# Redesigning the Binding Loops of a Nanobody against an LprI-Type Domain

The target was the lysozyme inhibitor LprI N-terminal domain-containing protein from Solirubrobacter, possibly one domain of a longer chain. The binder was a nanobody, a single antibody domain that reaches its target mainly through three loops, CDR1, CDR2 and CDR3.

Target sequence: MRWCALVLGLIVVGCGGPDREAFVREANTACRDRAAGQEALGALPTDELLDASTKLYEQELARLKALEPPEKDRAAHARWVRANAEVVEAWRRYAADADSRAARERVLVRFDRAAELAGELGLSQCDG

Starting nanobody: EVQLVESGGGLVQAGGSLRLSCVASGIDIRFNPMAWYRQPPGNERDWVATILIGITEYADSVKGRFTVSRDNAKNTLYLQMNSLEPEDTATYYCWDGDDDIWGQGTLVTVSS

Co-folded model of the target and the binder:
Amino acid sequence: MRWCALVLGLIVVGCGGPDREAFVREANTACRDRAAGQEALGALPTDELLDASTKLYEQELARLKALEPPEKDRAAHARWVRANAEVVEAWRRYAADADSRAARERVLVRFDRAAELAGELGLSQCDG
Amino acid sequence: EVQLVESGGGLVQAGGSLRLSCVASGIDIRFNPMAWYRQPPGNERDWVATILIGITEYADSVKGRFTVSRDNAKNTLYLQMNSLEPEDTATYYCWDGDDDIWGQGTLVTVSS
Repeated sequence: MRWCALVLGLIVVGCGGPDREAFVREANTACRDRAAGQEALGALPTDELLDASTKLYEQELARLKALEPPEKDRAAHARWVRANAEVVEAWRRYAADADSRAARERVLVRFDRAAELAGELGLSQCDG
Repeated sequence: EVQLVESGGGLVQAGGSLRLSCVASGIDIRFNPMAWYRQPPGNERDWVATILIGITEYADSVKGRFTVSRDNAKNTLYLQMNSLEPEDTATYYCWDGDDDIWGQGTLVTVSS
């Protein structure tokens, strides 16, 4: 949704698409919901826990793709979404073989990159 | 060289709490599966808890009372032990699952 604001007494041309505050709020909510979902899984056996977590990361990614960033953040949002897609892929490999050190390292590298990009966007619930 | 050094053990009354630490060097504990084991006097070493990326697991005997965690900045693994029972008396060991390295152990004695 796009809207423009006209302020009486001042002419403000600030029409750049969706509201940044809404973008940040919705992004942070998606990340918070994923983290809360993981915590709610409790003490499942490892295989079931990793599989359920995979679904949570997939659901998060779908929500991140659906966000409407302001025009100025469009490129950064696209990079962040791509980084999160890489997290999902790395997580799937880790979930399939948690004993693989290479899979664990790949997941952590991808988490770090996605967190860095979230930080550049100001997304405090997604950058850690 | 990989080294694990446990600390924080001691004498505590039943119902009390202790926090054990395992300081690691030569590895980055983010990457390795890490675990706590304990060996009661005169008995075999028993698994207590494991921490992995996105996973913590606990032995049934300690679930709800013990919490494993880590501080990546300090490269340190923790075991928070609450509601201690005399049956928790043991030497507690930190274990690095990738390198199969153990610390020296720290003794916990729980008195009635």

Residues were numbered sequentially along each chain, so nanobody positions do not follow an antibody numbering scheme. Everything said here about structure or binding came from computational prediction, and none of it was measured at the bench.

The modelled site lay on a largely helical surface of the target. It offered greasy side chains (L49, L50, L108), an aromatic one (Y94), a positively charged pair (R101, R104) and acidic residues (E105, D112). In the starting model, CDR1 of the nanobody supplied R30, in a salt bridge with target D112; F31, against E105 and L108; N32, hydrogen-bonded to R101; and P33, against R104. From CDR2, I53 sat against Y94, R104 and L108, I55 met L49 and L50, and E57 hydrogen-bonded to T46. CDR3 gave D98, in a salt bridge with R101 and R104.

Each variant was compared with the parent sequence, meaning the best design up to that point.

## 1. I53V

The first substitution, I53V, shortened a greasy side chain in the nanobody's CDR2. The variant performed on a par with the parent in silico, so the parent sequence stayed as it was.

I53 had rested against target residues Y94, R104 and L108, while its backbone hydrogen-bonded to Y94. V53 kept all of this and also met V107. Nearby, the binder's E57 picked up contact with L49. Valine is nonpolar like isoleucine and only a little smaller, which probably explains why so little changed.

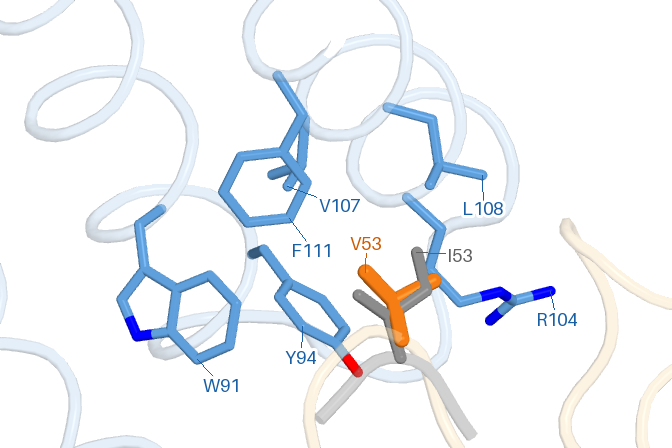
Close-up of I53V, with the old side chain in gray, the new one in orange and target residues W91, Y94, R104, V107, L108 and F111 in blue. The close-ups each come from a single predicted structure, whose polar contacts are dashed; the discussion ignores those that don't recur across predictions.

## 2. I53F

The same CDR2 position then received an aromatic ring, I53F. This variant underperformed the parent sequence in silico, and the parent was kept.

The isoleucine's place against Y94, R104 and L108 was not reliably taken over: the model did not settle on a trustworthy placement for F53. Phenylalanine is nonpolar too, so greasiness alone was evidently not enough. Its larger, flat ring may have been hard to fit among these target side chains.

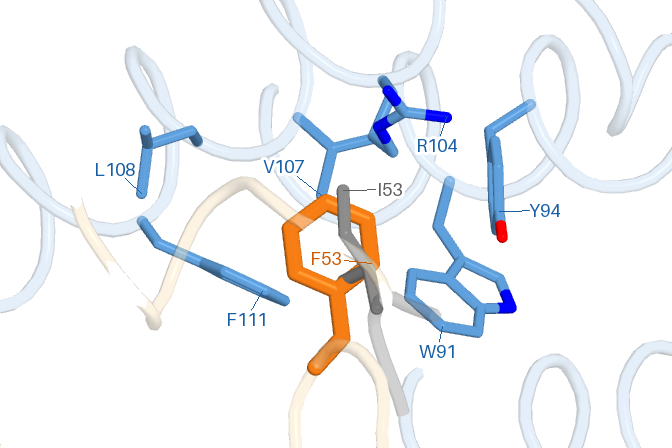
Close-up of I53F, with target residues W91, Y94, R104, V107, L108 and F111 drawn.

## 3. I55H

Two residues along CDR2, I55H exchanged a greasy side chain for a polar, aromatic one. It underperformed in silico, leaving the parent sequence in place.

I55 had been in contact with L49 and L50, both nonpolar leucines on the target. For H55, the prediction gave no dependable position. The likely reason is polarity, since histidine is a poorer partner for leucines than isoleucine is.

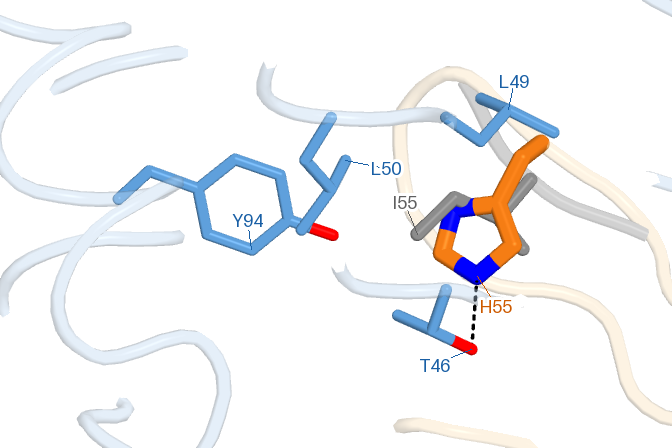
Close-up of I55H, with target residues T46, L49, L50 and Y94 drawn.

## 4. I53L

Back at position 53, I53L swapped one greasy side chain for another of the same size but a different shape. The variant underperformed the parent by a wide margin in silico, and the parent sequence went forward unchanged.

The old residue had touched Y94, R104 and L108 on the target; the new one had no pose that could be relied on. Neither size nor polarity differs enough to account for so large a drop, and the contacts do not explain it.

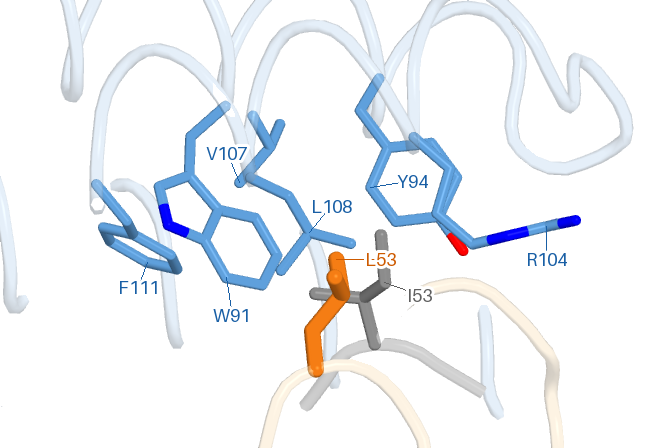
Close-up of I53L, with target residues W91, Y94, R104, V107, L108 and F111 drawn.

## 5. L52G

L52G removed the whole side chain from the CDR2 residue just before position 53. It fell far behind in silico, so the parent sequence was retained.

On the contacts alone this was surprising, because L52 had only brushed against target residues Y94 and A98. The variant nonetheless lacked a believable binding pose. One possibility is that glycine, the most flexible residue, left the loop less well held, but the contacts themselves do not show this.

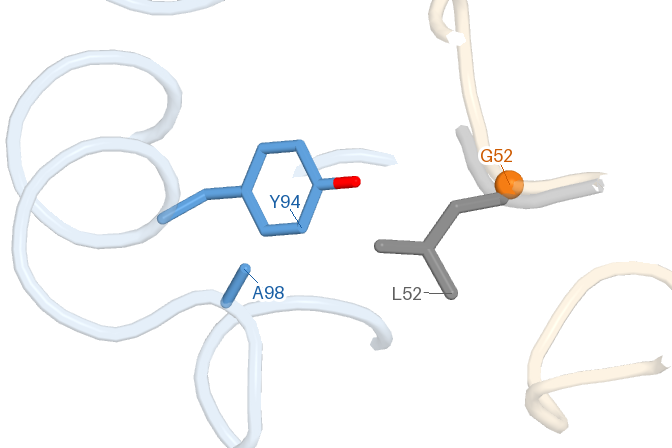
Close-up of L52G laid onto the earlier design's pose, with target residues Y94 and A98 drawn.

## 6. F31E

In CDR1, F31E replaced an aromatic ring with a negatively charged side chain. The variant underperformed by a large margin in silico, and the parent sequence remained the reference.

F31 had lain against E105 and L108 of the target, with its backbone hydrogen-bonded to R104. No credible arrangement emerged for E31. A negative charge beside the negatively charged E105, and next to greasy L108, was probably unwelcome, even with arginines in the neighbourhood.

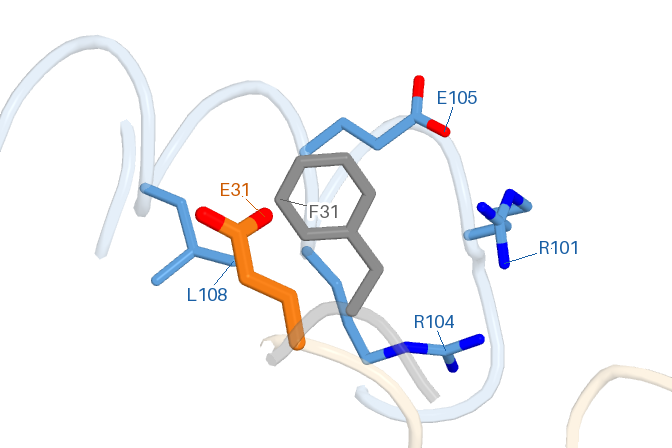
Close-up of F31E laid onto the earlier design's pose, with target residues R101, R104, E105 and L108 drawn.

## 7. I53W

I53W placed the bulkiest natural side chain at CDR2 position 53. It trailed the parent sequence heavily in silico and was not carried forward.

As before, the residue being replaced had met Y94, R104 and L108. W53 was left without a placement the model could support. Tryptophan is larger still than phenylalanine, so crowding is again a reasonable inference.

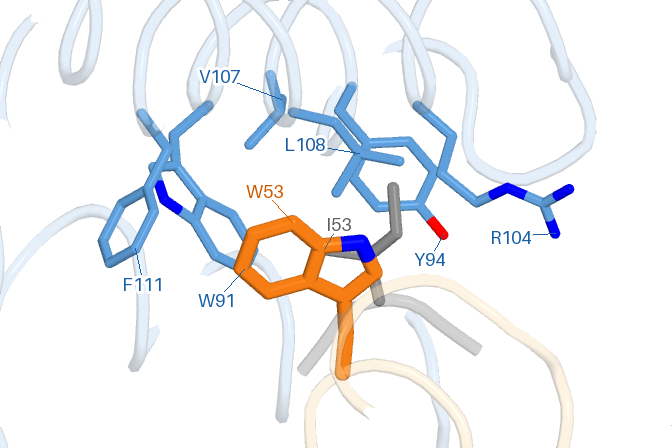
Close-up of I53W, with target residues W91, Y94, R104, V107, L108 and F111 drawn.

## 8. F31D/D98G

This variant carried substitutions in two loops: F31D in CDR1 and D98G in CDR3. Together they underperformed badly in silico, and the parent sequence was kept.

F31 had contributed nonpolar contact with L108 as well as touching E105, and D98 had formed a salt bridge with the target's R101 and R104. Neither replacement had a reliable pose. The pair put a negative charge near E105 and took one away from the arginines, and both changes could plausibly hurt. Because they were made together, the loss could not be divided between them.

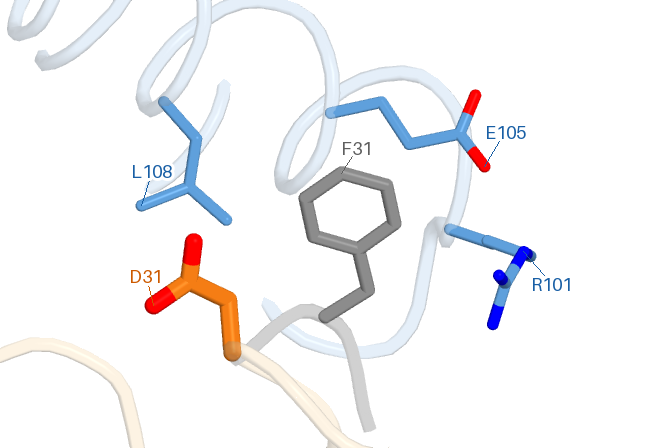
Close-up of F31D laid onto the earlier design's pose, with target residues R101, E105 and L108 drawn.

## 9. L52I

L52I made a subtle change in CDR2, keeping the side chain's size and greasiness but altering its branching. The variant underperformed in silico, and the parent sequence stood.

L52 had made only marginal contact with Y94 and A98. With isoleucine there, the predicted complex was no longer dependable. So little contact was at stake that the interface offers no clear explanation.

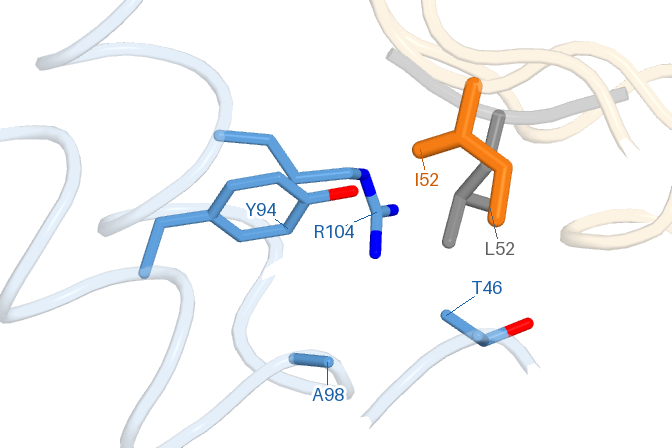
Close-up of L52I, with target residues T46, Y94, A98 and R104 drawn.

## 10. D98Q

D98Q, in CDR3, exchanged a negatively charged side chain for a neutral, polar one. Its in silico performance was far below that of the parent sequence, which was retained.

D98 had been held in a salt bridge with R101 and R104. Glutamine could in principle still hydrogen-bond, but it has no charge to offer two arginines, and no convincing pose was found for it. Loss of that charge pairing is the likeliest reason.

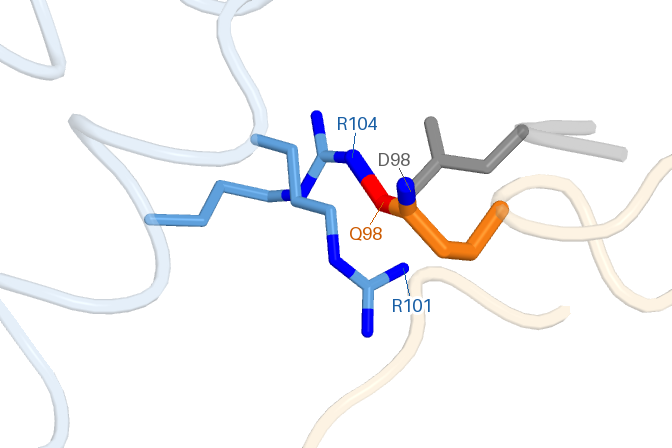
Close-up of D98Q, with target residues R101 and R104 drawn.

## 11. F31L

F31L returned to CDR1, trading the aromatic ring for a smaller, still nonpolar side chain. This variant outperformed the parent in silico and became the new parent sequence.

F31 had touched E105 and L108. L31 kept both, added contact with R101 and R104, and preserved the backbone hydrogen bond to R104. Leucine kept the greasy character that suits L108, and its more compact side chain may have fitted better among these residues.

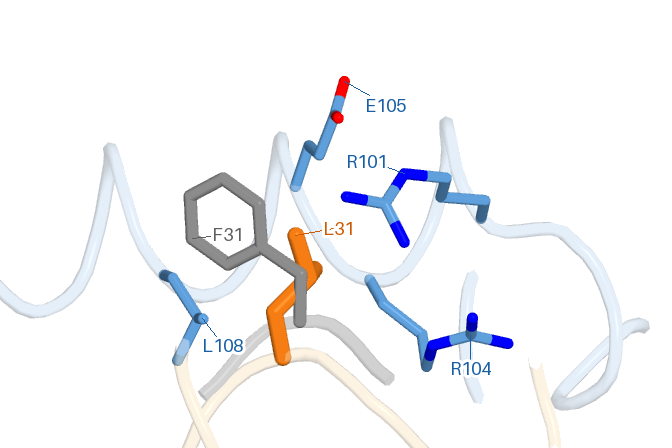
Close-up of F31L, with target residues R101, R104, E105 and L108 drawn.

## 12. Y58F

Y58F removed a single hydroxyl group near the end of CDR2. The variant was level with the parent sequence in silico, so the parent was not replaced.

Neither Y58 nor F58 made lasting contact with the target. With no partner for the hydroxyl to lose, the flat result was unsurprising.

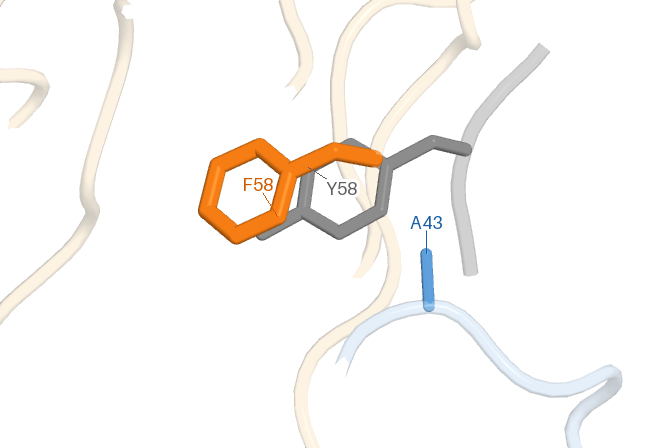
Close-up of Y58F, with target residue A43 drawn.

## 13. I53L/E57Q

Two CDR2 substitutions were combined here: I53L, tried earlier on its own, and E57Q, which replaced an acid with its neutral counterpart. The pair outperformed the parent in silico and was carried forward as the new parent sequence.

L53 gave up the backbone hydrogen bond to Y94 but touched W91, Y94, R104, V107 and L108, a broader patch than I53 had covered. E57 had hydrogen-bonded to T46; Q57 instead hydrogen-bonded to the backbone of L44 and lay against G42 and L49. Nearby, I55 exchanged L50 for W91. I53L had failed alone, but in a parent that still had F31, so the gain could not be credited to either substitution.

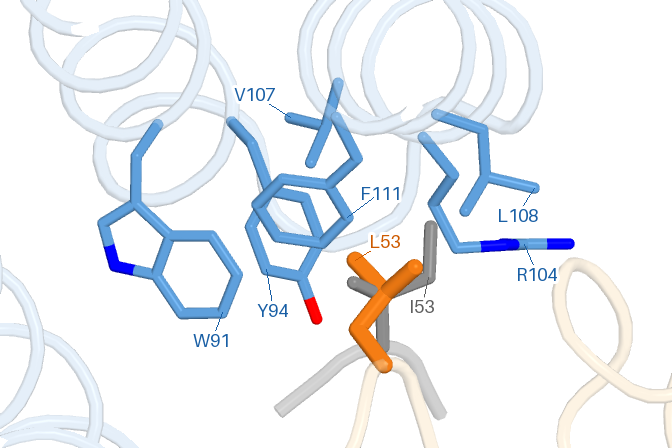
Close-up of I53L, with target residues W91, Y94, R104, V107, L108 and F111 drawn.

## 14. I55L

I55L changed the branching of a greasy CDR2 side chain without changing its size. It outperformed the parent in silico and became the parent sequence in turn.

I55 had been in contact with L49 and W91. L55 held on to both and also reached Q38 and S53, while neighbouring L53 lost its contact with L108. Leucine's different shape probably let it cover more of this mostly nonpolar patch.

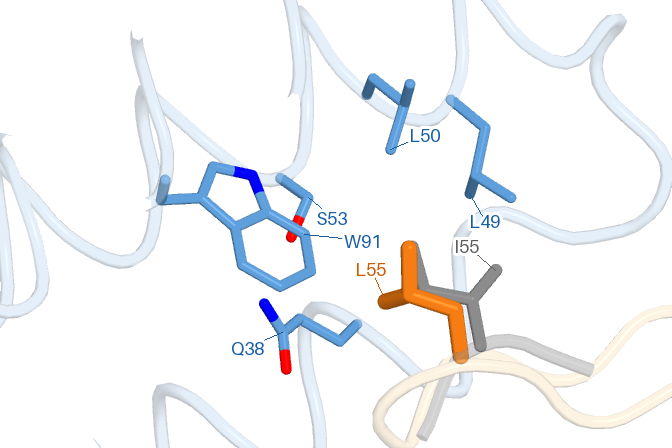
Close-up of I55L, with target residues Q38, L49, L50, S53 and W91 drawn.

## 15. L53I

L53I restored the original isoleucine at position 53, now in a changed CDR2. The variant underperformed in silico, and the parent sequence kept its leucine.

L53 had rested against W91, Y94, R104 and V107. I53 kept R104 and V107 and gained L108 and F111, but left the aromatic pair W91 and Y94. L52 also lost its contact with R104. Losing the aromatic neighbours may have cost more than the new contacts returned.

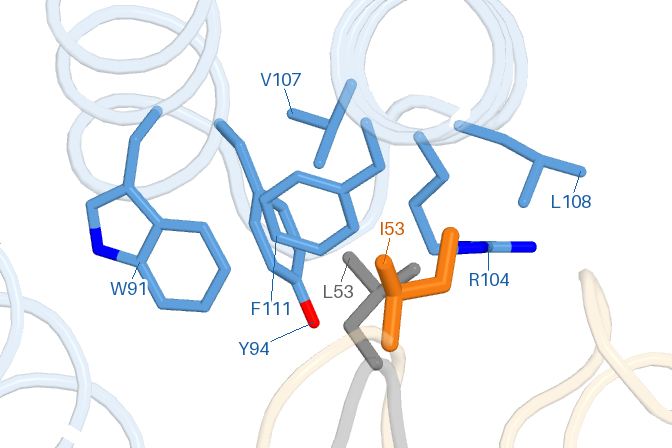
Close-up of L53I, with target residues W91, Y94, R104, V107, L108 and F111 drawn.

## 16. L52V

L52V slightly shortened the nonpolar side chain at CDR2 position 52. It outperformed the parent sequence in silico and replaced it.

L52 had leaned on target R104, whereas V52 made only fleeting contact with Y94 and R104. Meanwhile P33, in CDR1, gained contact with R104. The smaller side chain may have made room for that, though the contacts do not settle the matter.

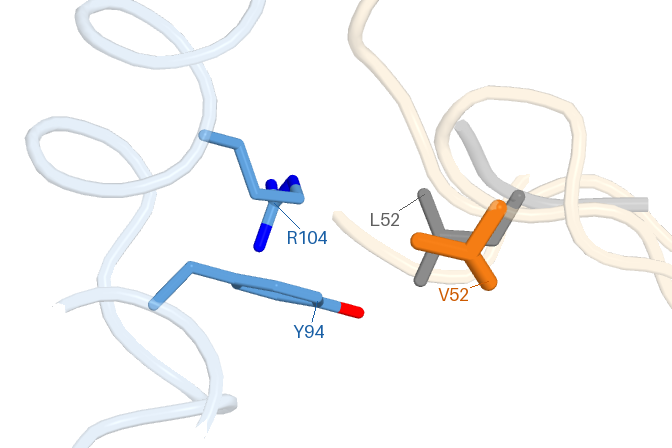
Close-up of L52V, with target residues Y94 and R104 drawn.

## 17. L53A/L55R

The last variant changed two CDR2 positions: L53A cut a greasy side chain down to a stub, and L55R introduced a long, positively charged one. It underperformed by a wide margin in silico, and the parent sequence was kept.

L53 had covered W91, Y94, R104, V107 and L108, and L55 had met Q38, L49, S53 and W91. Neither replacement was placed with any assurance. Lost nonpolar surface at 53 and a charge set against L49 and W91 at 55 are both plausible causes, but the variant could not separate them.

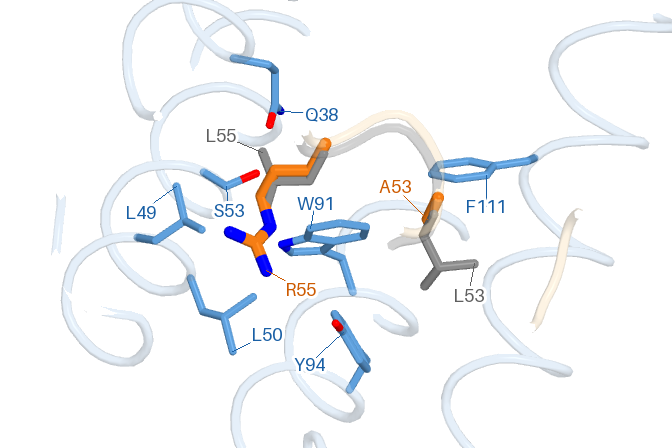
Close-up of L53A and L55R laid onto the earlier design's pose, with target residues Q38, L49, L50, S53, W91, Y94 and F111 drawn.

## The final design

The best design overall was the variant from trial 16, which differed from the start by F31L, L52V, I53L, I55L and E57Q. It outperformed the starting nanobody by a wide margin in silico, and its modelled interface was a confident one.

Final nanobody: EVQLVESGGGLVQAGGSLRLSCVASGIDIRLNPMAWYRQPPGNERDWVATIVLGLTQYADSVKGRFTVSRDNAKNTLYLQMNSLEPEDTATYYCWDGDDDIWGQGTLVTVSS

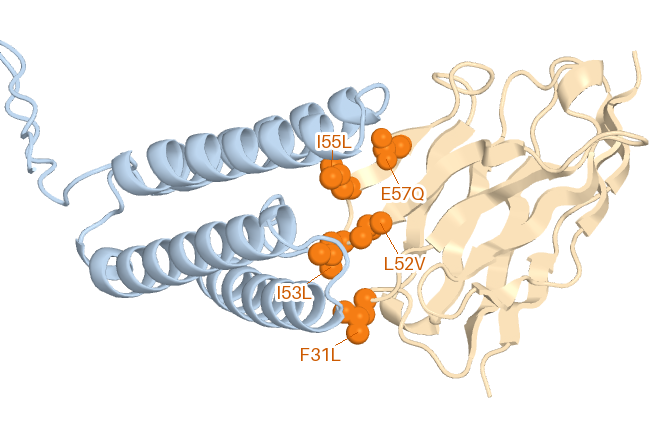
The whole final complex, with the target in pale blue, the binder in pale orange and the side chains that differ from the start as orange spheres.

## What this target wants from a binder

The predictions favored a greasy CDR2 centre flanked by well-placed charges. At position 55, leucine suited the patch around L49 and W91 best; histidine did worse, and arginine failed alongside L53A. At position 53, the choice depended on context. Isoleucine and valine were equivalent in the starting design, where leucine, phenylalanine and tryptophan all lost ground, yet leucine beat isoleucine once the surrounding loops had changed.

Position 31 favored compact, nonpolar leucine over phenylalanine. Acids there are best avoided: glutamate failed alone, and aspartate failed in company with D98G. At position 98, the predictions favored keeping aspartate, whose negative charge faced R101 and R104.

Position 52 called for caution despite its slight contacts. Glycine and isoleucine did worse in the starting design, while valine helped in a later one. Glutamine at 57 was part of a successful pair, but its own share remained unknown. R30, opposite D112, and N32, bonded to R101, were never varied; they persisted in the final model and seem sensible to keep.